# A minibinder against a Flavobacterium CHRD domain-containing protein

The surface this binder covers is a short helix and the loops and strand beside it, on a CHRD domain-containing protein from Flavobacterium. The binder is a helical miniprotein of 72 residues. All structures and effects on binding described here come from computational prediction, not from experiment.

Target sequence: MNKFAGYLVITFLFISLISCSNSDDSEQSTIVTFNATLEGSNEVPSNASTAKGTAKLNYDKNTKIFTLTVTYTGLTPTSGHVHLGANDINGDILYTFTNLTSPITFTSPALNSFQESLLMYNTFYINLHSDTFPEGEIRGQLITTSPGGGCGSCGGTLSKAAKSSL

Starting binder: MSEFRRAMEAASSPEEFVDVMIEYVERYRPELLEELAGLGPDARRQRFAELIVRDYREFMEFLEEIRRLEAQ

In silico complex, binder last:
């Protein structure tokens, strides 16, 4: 059974006005860094490509904007994306790269709270396609170990606006 | 505006946001959370995020239906 009915997704975006402190502790409190290693073995299904890549994503919790750099060797990309998905599935496209020359650079719009939450739980991945591998040649999950990417800030308190405390 | 939408807008952290979503899935479709059983809080949030991105467009539509039901 389809757990969630296939209907037109209505993207309503209300970005919470999250006012972070104006502290200059950028290396500690405002930037969260994600890294990915792009390989054919990470594709679903995996492939035998010997191409390689790396990605670095810097997310600013104050502006809700990330910058992303992707480098690669050994392939000629025909398209590339940021996707939503866990390691073992192929997920929806979130952003499409317009310039595929390495180093690929991308600056996001401001993320809404939903997208930010998904990013923080390591559910974004990079995929590069080629003529040889039209369904994807190299792929890598964006993973953070920085504080605020999970357990380190277990504030745990739900908004008091609802009866939804855990 | 529905209580669900207000709770999501008031969430001030990724953890709070995920917890609100889990609460509303538990309220309307608790069977979807069976695979979260026995997990500690952080692992539960992690697994829930993975569940969402498996069928992201369909999950977003489910959230819209919750909003409509609560506005009635």
């Amino acid at each position: 059974m389809n757990k969630f009915a296939g209907y037109l997704v209505i993207t309503f975006l209300f970005i919470s006005l999250i006012s972070c402190s104006n502290s200059d502790d950028s290396e500690q409190s405002t930037i969260v860094t994600f890294n990915a290693t792009l390989e054919g073995s990470n594709e679903v299904p995996s492939n035998a490509s010997t191409a390689k890549g790396t990605a670095k994503l810097n997310y600013d919790k104050n502006t809700k904007i990330f910058t992303l750099t992707v480098t690669y060797t050994g392939l000629t990309p025909t398209s590339g994306h940021v996707h939503l998905g866990a390691n073992d599935i192929n997920g929806d496209i979130l952003y499409t790269f317009t310039n595929l020359t390495s180093p690929i650079t991308f600056t996001s719009p401001a993320l809404n709270s939903f997208q930010e939450s998904l990013l923080m739980y390591n559910t974004f991945y990079i995929n590069l396609h080629s003529d040889t591998f039209p369904e994807g040649e190299i792929r890598g999950q964006l993973i953070t170990t920085s504080p605020g990417g999970g357990c380190g800030s277990c504030g745990g308190t739900l908004s008091k606006a609802a009866k939804s405390s855990l | 505006m529905s209580e669900f939408r207000r709770a999501m807008e008031a969430a001030s952290s990724p953890e709070e946001f995920v917890d609100v979503m889990i609460e509303y899935v538990e309220r309307y479709r608790p069977e979807l959370l069976e695979e979260l059983a026995g997990l500690g809080p952080d692992a539960r949030r992690q697994r829930f995020a993975e569940l969402i991105v498996r069928d992201y467009r369909e999950f977003m539509e489910f959230l819209e239906e919750i909003r409509r039901l609560e506005a009635q």

The target helix presents Phe114, Leu118 and Tyr121, with Leu84 and Thr123 nearby and a loop carrying Ala86, Ile89 and Asp92. The binder meets them with helices 2, 4 and 5. Each trial is made on the baseline, meaning the best design so far, and compared with it.

## Helix 4 and target Tyr121

Trial 1 combines Q46R and L63F, and one would expect this variant to bind more tightly than the start. Binder Arg46 still rests on target Tyr121 but loses the glutamine's hydrogen bond to its backbone. Binder Leu63 grazed target Phe114, whereas Phe63 has no steady partner. The pose shifts, and the contacts do not explain the gain. Both substitutions enter the baseline.

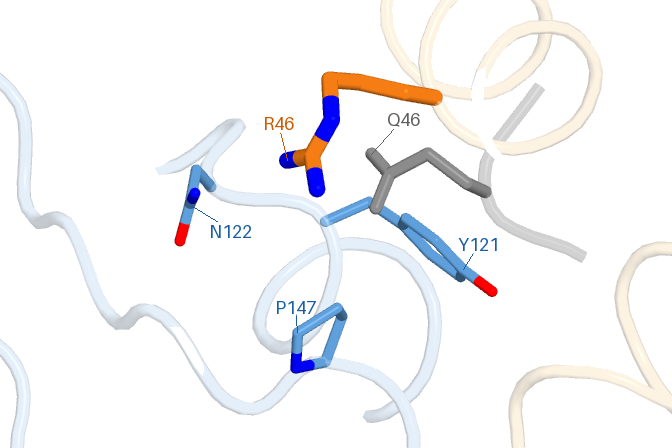
Q46R beside target Tyr121, with the old side chain gray, the new one orange and target residues blue. Dashes in these pictures mark polar contacts in a single prediction; the text counts only contacts that most of the models share.

Trial 2, R46V with A49W, is flagged for a large drop in predicted affinity. Binder Val46 leaves target Tyr121 for Ser165. Where Ala49 touched only target Tyr121, the tryptophan also reaches Leu118 and Leu158, while binder Val53 loses Leu118. The indole may wedge the helix aside, though the two substitutions are not separated.

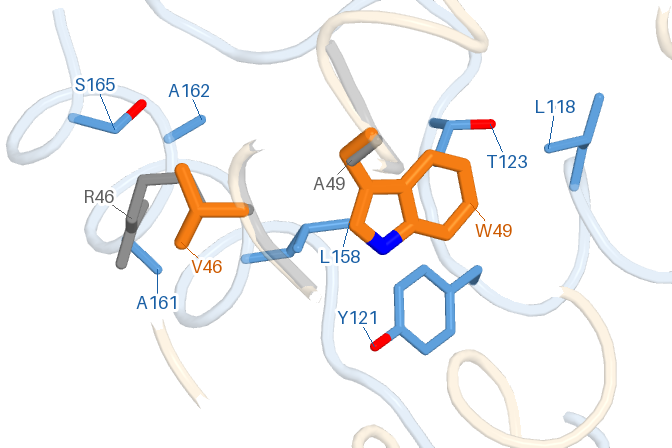
A49W and R46V near target Leu118, Tyr121 and Ser165, with the old binder laid onto the new pose.

## The patch around target Leu84

In trial 3, E9Q with V53H sharply reduces predicted binding. Binder Glu9 had no steady contact, but Val53 sat against target Leu84, Gly85, Leu118 and Thr123. The variant cannot be placed reliably; a larger, polar imidazole in that mostly nonpolar patch is the likelier cause.

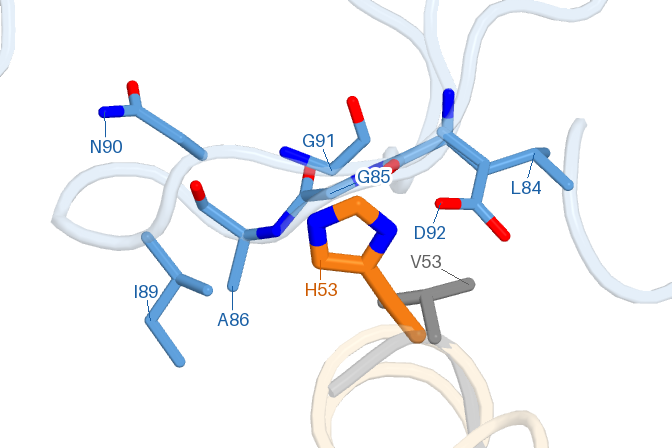
V53H laid onto the earlier pose, near target Leu84, Gly85 and Ala86.

The V53E variant of trial 4 is predicted to bind far less avidly than the baseline. Again no dependable pose emerges, and here position 53 alone is responsible. Burying a carboxylate where valine met the target leucines would cost its hydration with little in return.

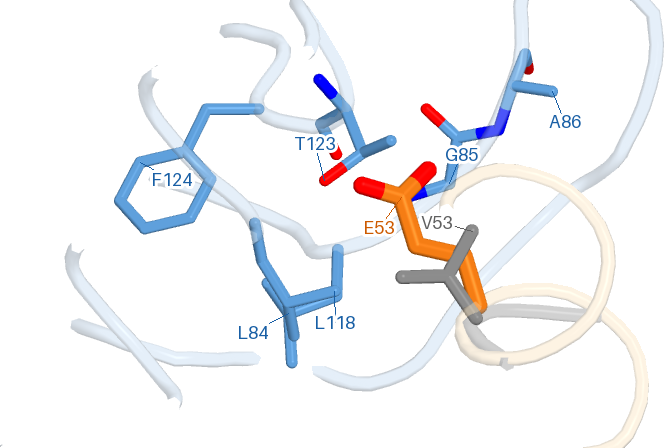
V53E laid onto the earlier pose, among target Leu84, Leu118 and Thr123.

Trial 5, E50R with Y56F, amounts to a neutral change in predicted binding. Binder Arg50 keeps the contact with target Ala86 and adds Leu166 and a salt bridge to Asp88. Binder Phe56 lies on target Leu84 and Phe114 as the tyrosine did, suggesting that the hydroxyl is dispensable. Neither substitution is kept.

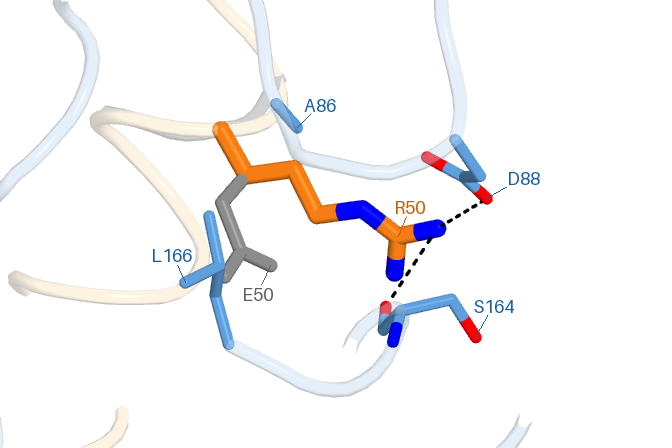
E50R with target Ala86, Asp88 and Leu166, the old binder laid onto the new pose.

## Along the target helix

Trial 6 puts S13W and E15K in the binder: a far poorer binder than the baseline, by prediction. Binder Ser13, in a loop, had no steady contact, and Glu15 only brushed target Tyr121 and Gly148. The variant has no reliable pose, which such slight contacts do not explain.

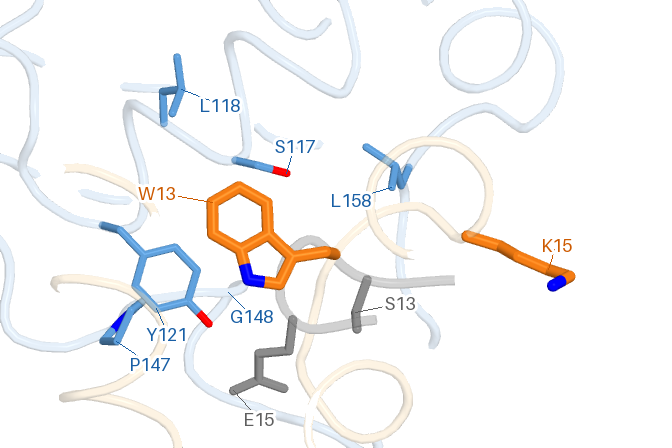
S13W and E15K laid onto the earlier pose, near target Ser117, Tyr121 and Gly148.

With R45K and Y56G, in trial 7, one would expect much weaker binding. Binder Lys45 retains the arginine's contact with target Tyr121, but Gly56 gives up the ring that covered target Leu84 and Phe114. Glycine also tends to destabilize helices, so it is the more plausible culprit.

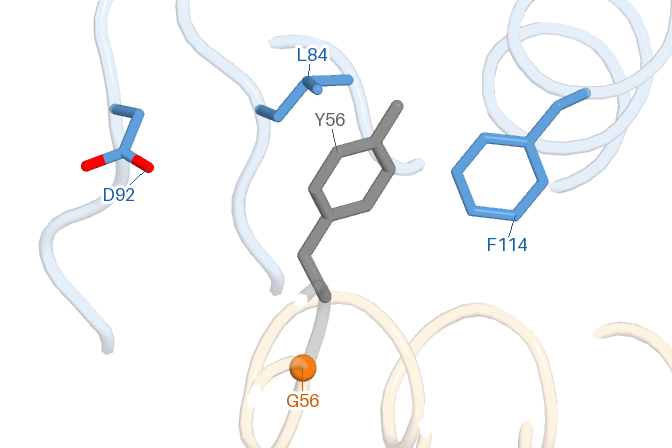
Y56G beside target Leu84, Asp92 and Phe114.

Trial 8, E15Q with F17H, leaves predicted affinity flat. Binder residue 15 stays at the margin. Binder His17 keeps target Ser113 and trades the phenylalanine's contact with Phe114 for a hydrogen bond to Ser117. As the pose shifts, binder Phe4 and Met8 take up target Phe114 while Ile52 and Tyr56 release it, so gains may offset losses. The baseline stands.

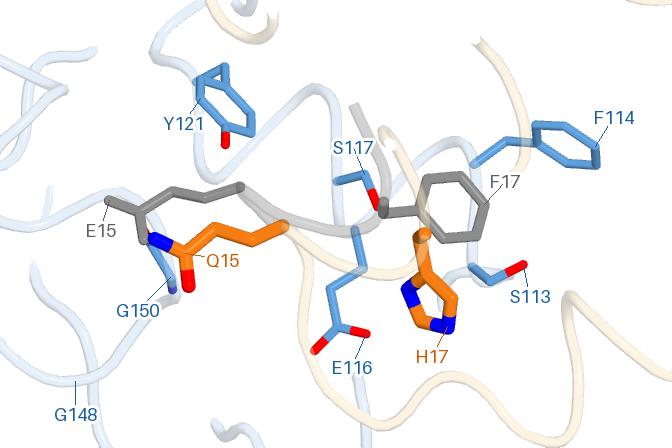
F17H and E15Q with target Ser113, Phe114, Ser117 and Tyr121.

In trial 9, A49Y greatly reduces predicted binding. The alanine touched only target Tyr121; the tyrosine adds Phe114, Leu118 and a hydrogen bond to Ser117. Yet the pose shifts and binder Val53 loses target Leu118, just as in the Trp49 variant. Position 49 apparently needs to be small for the helix to seat well, whatever extra contacts a ring offers.

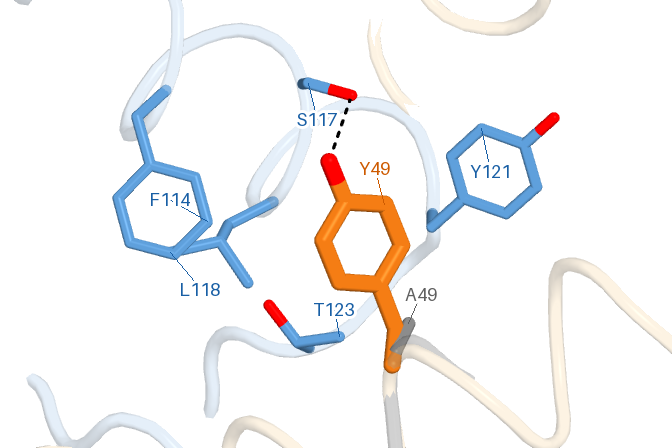
A49Y among target Phe114, Ser117, Leu118 and Tyr121, the old binder laid onto the new pose.

## The flanks at target Ile89 and Met120

The R54W variant of trial 10 is predicted to bind less avidly than the baseline. Both side chains lie against target Ile89, and beyond a shift in pose the contacts offer no explanation.

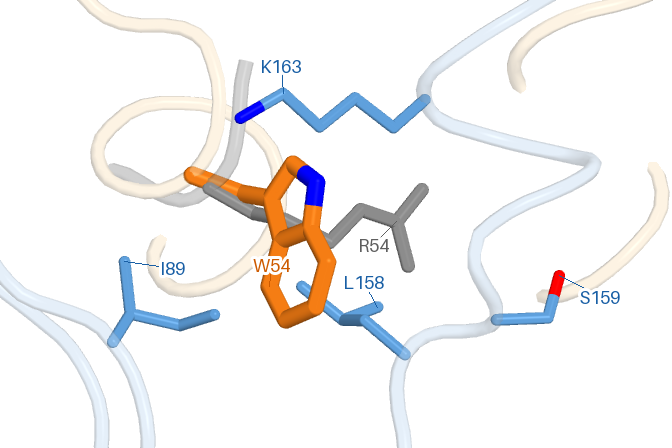
R54W near target Ile89 and Leu158, the old binder laid onto the new pose.

For P14I, in trial 11, the prediction is a large setback. Binder Pro14, at the start of helix 2, fitted against target Glu116, Ser117 and Met120, and with isoleucine the binder finds no convincing pose. The new side chain may be too large for this spot.

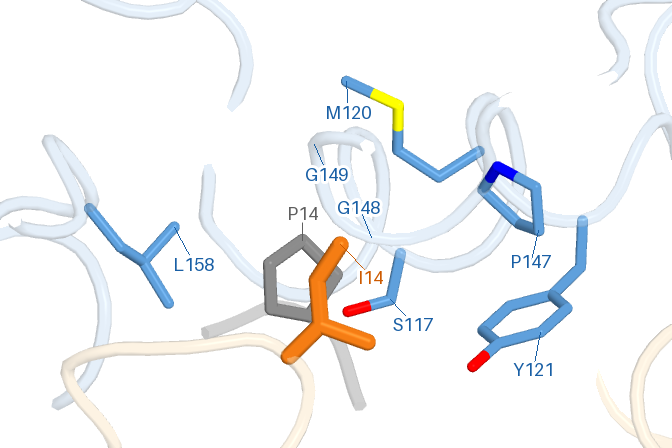
P14I laid onto the earlier pose, near target Ser117, Met120 and Tyr121.

## Between target Leu84 and Thr123

Trial 12 puts P14I and V53A together: a far poorer predicted binder than the baseline. With no trustworthy pose, we cannot follow either position's former contacts. P14I does comparable damage alone, so this result says little about the alanine.

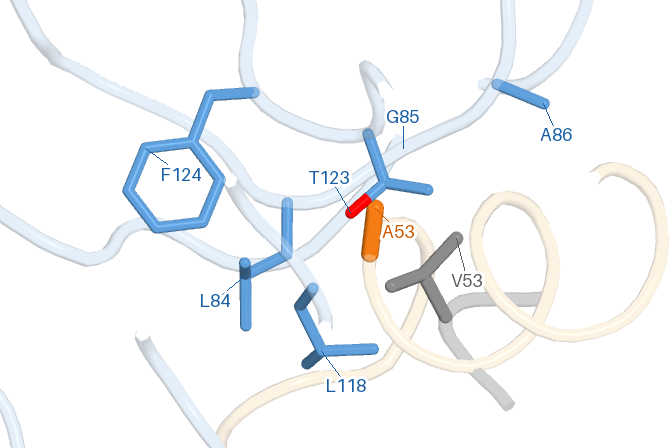
V53A laid onto the earlier pose, near target Leu84, Leu118 and Thr123.

One would expect V53L, in trial 13, to bind much more weakly than the baseline. Leucine keeps the valine's contacts with target Leu84, Leu118 and Thr123 but loses Gly85. Its neighbors suffer too: binder Ile52 leaves target Leu118, and binder Tyr56 leaves target Leu84. Since leucine is also hydrophobic, this points to a shortage of room.

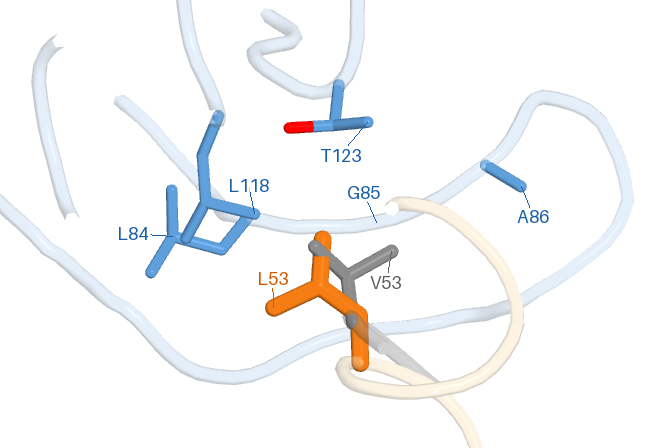
V53L among target Leu84, Gly85, Leu118 and Thr123.

Trial 14, V53A alone, registers a rise in predicted affinity. Alanine keeps only target Leu84 and Thr123, but the binder resettles. Its Met8 and Phe63 reach target Phe114 as Ile52 and Tyr56 leave it, and Tyr56 gains target Leu118. A small, helix-favoring residue may let the surrounding side chains fit better. V53A joins the baseline.

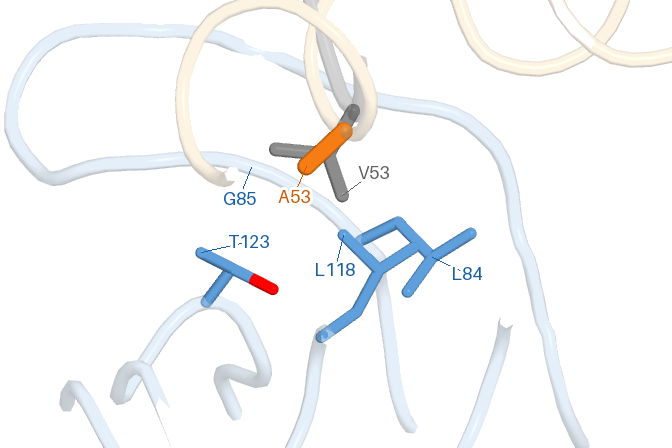
V53A with target Leu84, Leu118 and Thr123, the old binder laid onto the new pose.

## Helix 2 and the interface rim

In trial 15, P14V with R46Q boosts predicted binding. Binder Val14 keeps the proline's contacts with target Glu116, Ser117 and Met120 and adds Tyr121. Binder Arg46 was by now only grazing target Tyr121; the restored glutamine lies against it and Thr157, and hydrogen-bonds to the Tyr121 backbone. Binder Ala53 also gains target Leu118. Either substitution could be responsible, and both are carried forward.

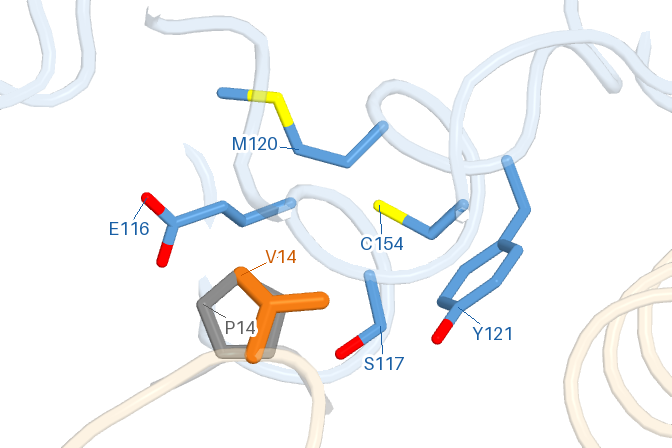
P14V against target Glu116, Ser117, Met120 and Tyr121.

The V18S and M60V variant of trial 16 is predicted to bind far less avidly than the baseline. Binder Val18 covered target Tyr121, and Met60 covered target Phe114. The binder now adopts a different pose, with Ser18 just brushing target Leu13 and Val60 lacking a steady partner. Losing nonpolar cover on either ring could account for this.

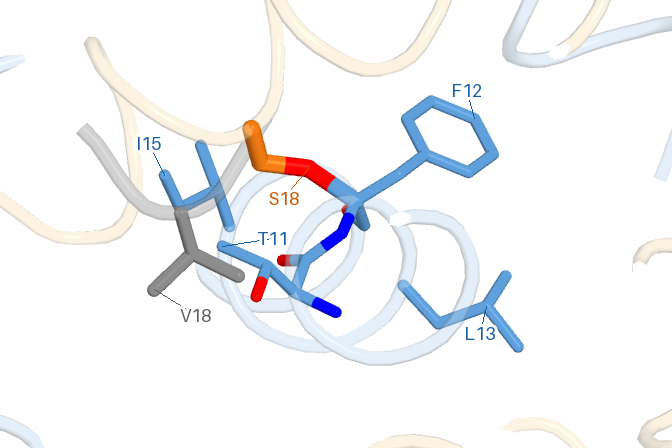
V18S near target Phe12 and Leu13, the old binder laid onto the new pose.

Trial 17, E50S with F63I, comes out as a large predicted setback. Binder Glu50 lay against target Ala86 and Leu158, whereas serine scarcely reaches Ala86 and Thr123. Binder Ile63 loses the phenylalanine's contact with target Phe114, although Phe59 picks up that ring, and binder Ala53 loses target Leu118. Shorter reach at either position may be the cause.

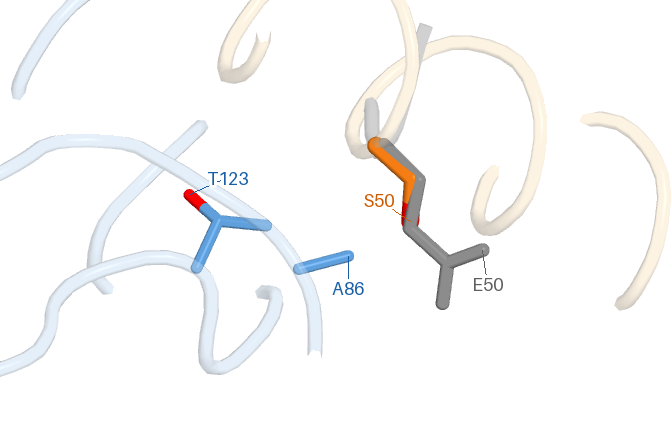
E50S beside target Ala86 and Thr123, the old binder laid onto the new pose.

Trial 18 puts V14A and R54A in the binder: predicted to be on par with the baseline. Binder Ala14 holds target Ser117 and Met120 but drops Glu116 and Tyr121, and Ala54 only skims target Ile89, where the arginine had rested. Those contacts seem to matter little, unless opposing effects cancel. Neither substitution is kept.

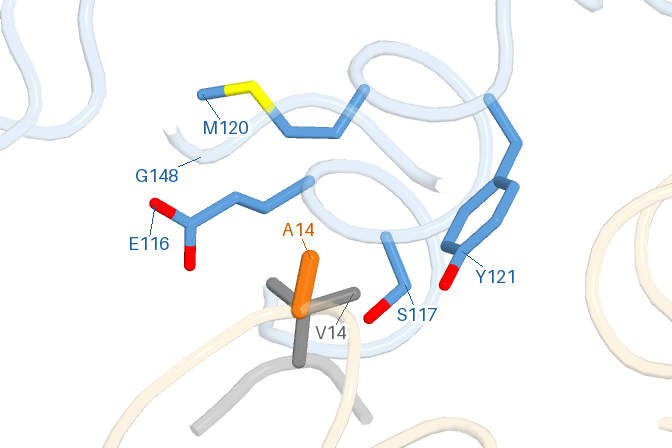
V14A with target Glu116, Ser117, Met120 and Tyr121.

## The whole interface

The best design is that of trial 15. It differs from the start by P14V, V53A and L63F, has a confidently modelled interface, and is predicted to bind far better.

Final binder: MSEFRRAMEAASSVEEFVDVMIEYVERYRPELLEELAGLGPDARRQRFAELIARDYREFMEFFEEIRRLEAQ

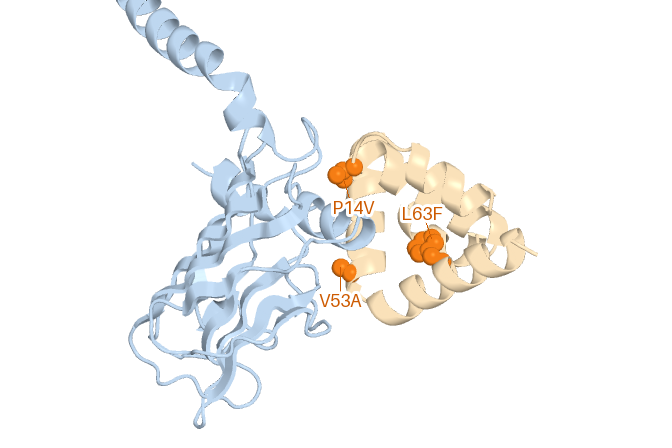
The final complex, with the target pale blue, the binder pale orange and the side chains of P14V, V53A and L63F as orange spheres.

The predictions favor nonpolar cover for the target's two rings. Target Phe114 is surrounded by binder Met8, Phe17, Met21, Met60 and Phe63. Target Tyr121 is met by binder Val14, Val18, Arg45 and Ala49, with Gln46 bonding to its backbone. Binder Ile52, Ala53 and an aromatic residue at 56 cover the patch formed by target Leu84 and Leu118. At the rim, binder Arg57 pairs with target Asp92, though no trial tests its worth.

Where helix 4 lies close to the target, the predictions favor small side chains, with alanine at both 49 and 53. They favor a compact residue such as valine or alanine at 14, and tolerate a long side chain of either charge at 50. They argue against large rings at 49, leucine, histidine or glutamate at 53, isoleucine at 14 and tryptophan at 54. Paired trials also caution against trimming positions 18, 50, 56, 60 and 63. On this surface, a well-seated helix appears to count for more than the extra contacts of any one large side chain.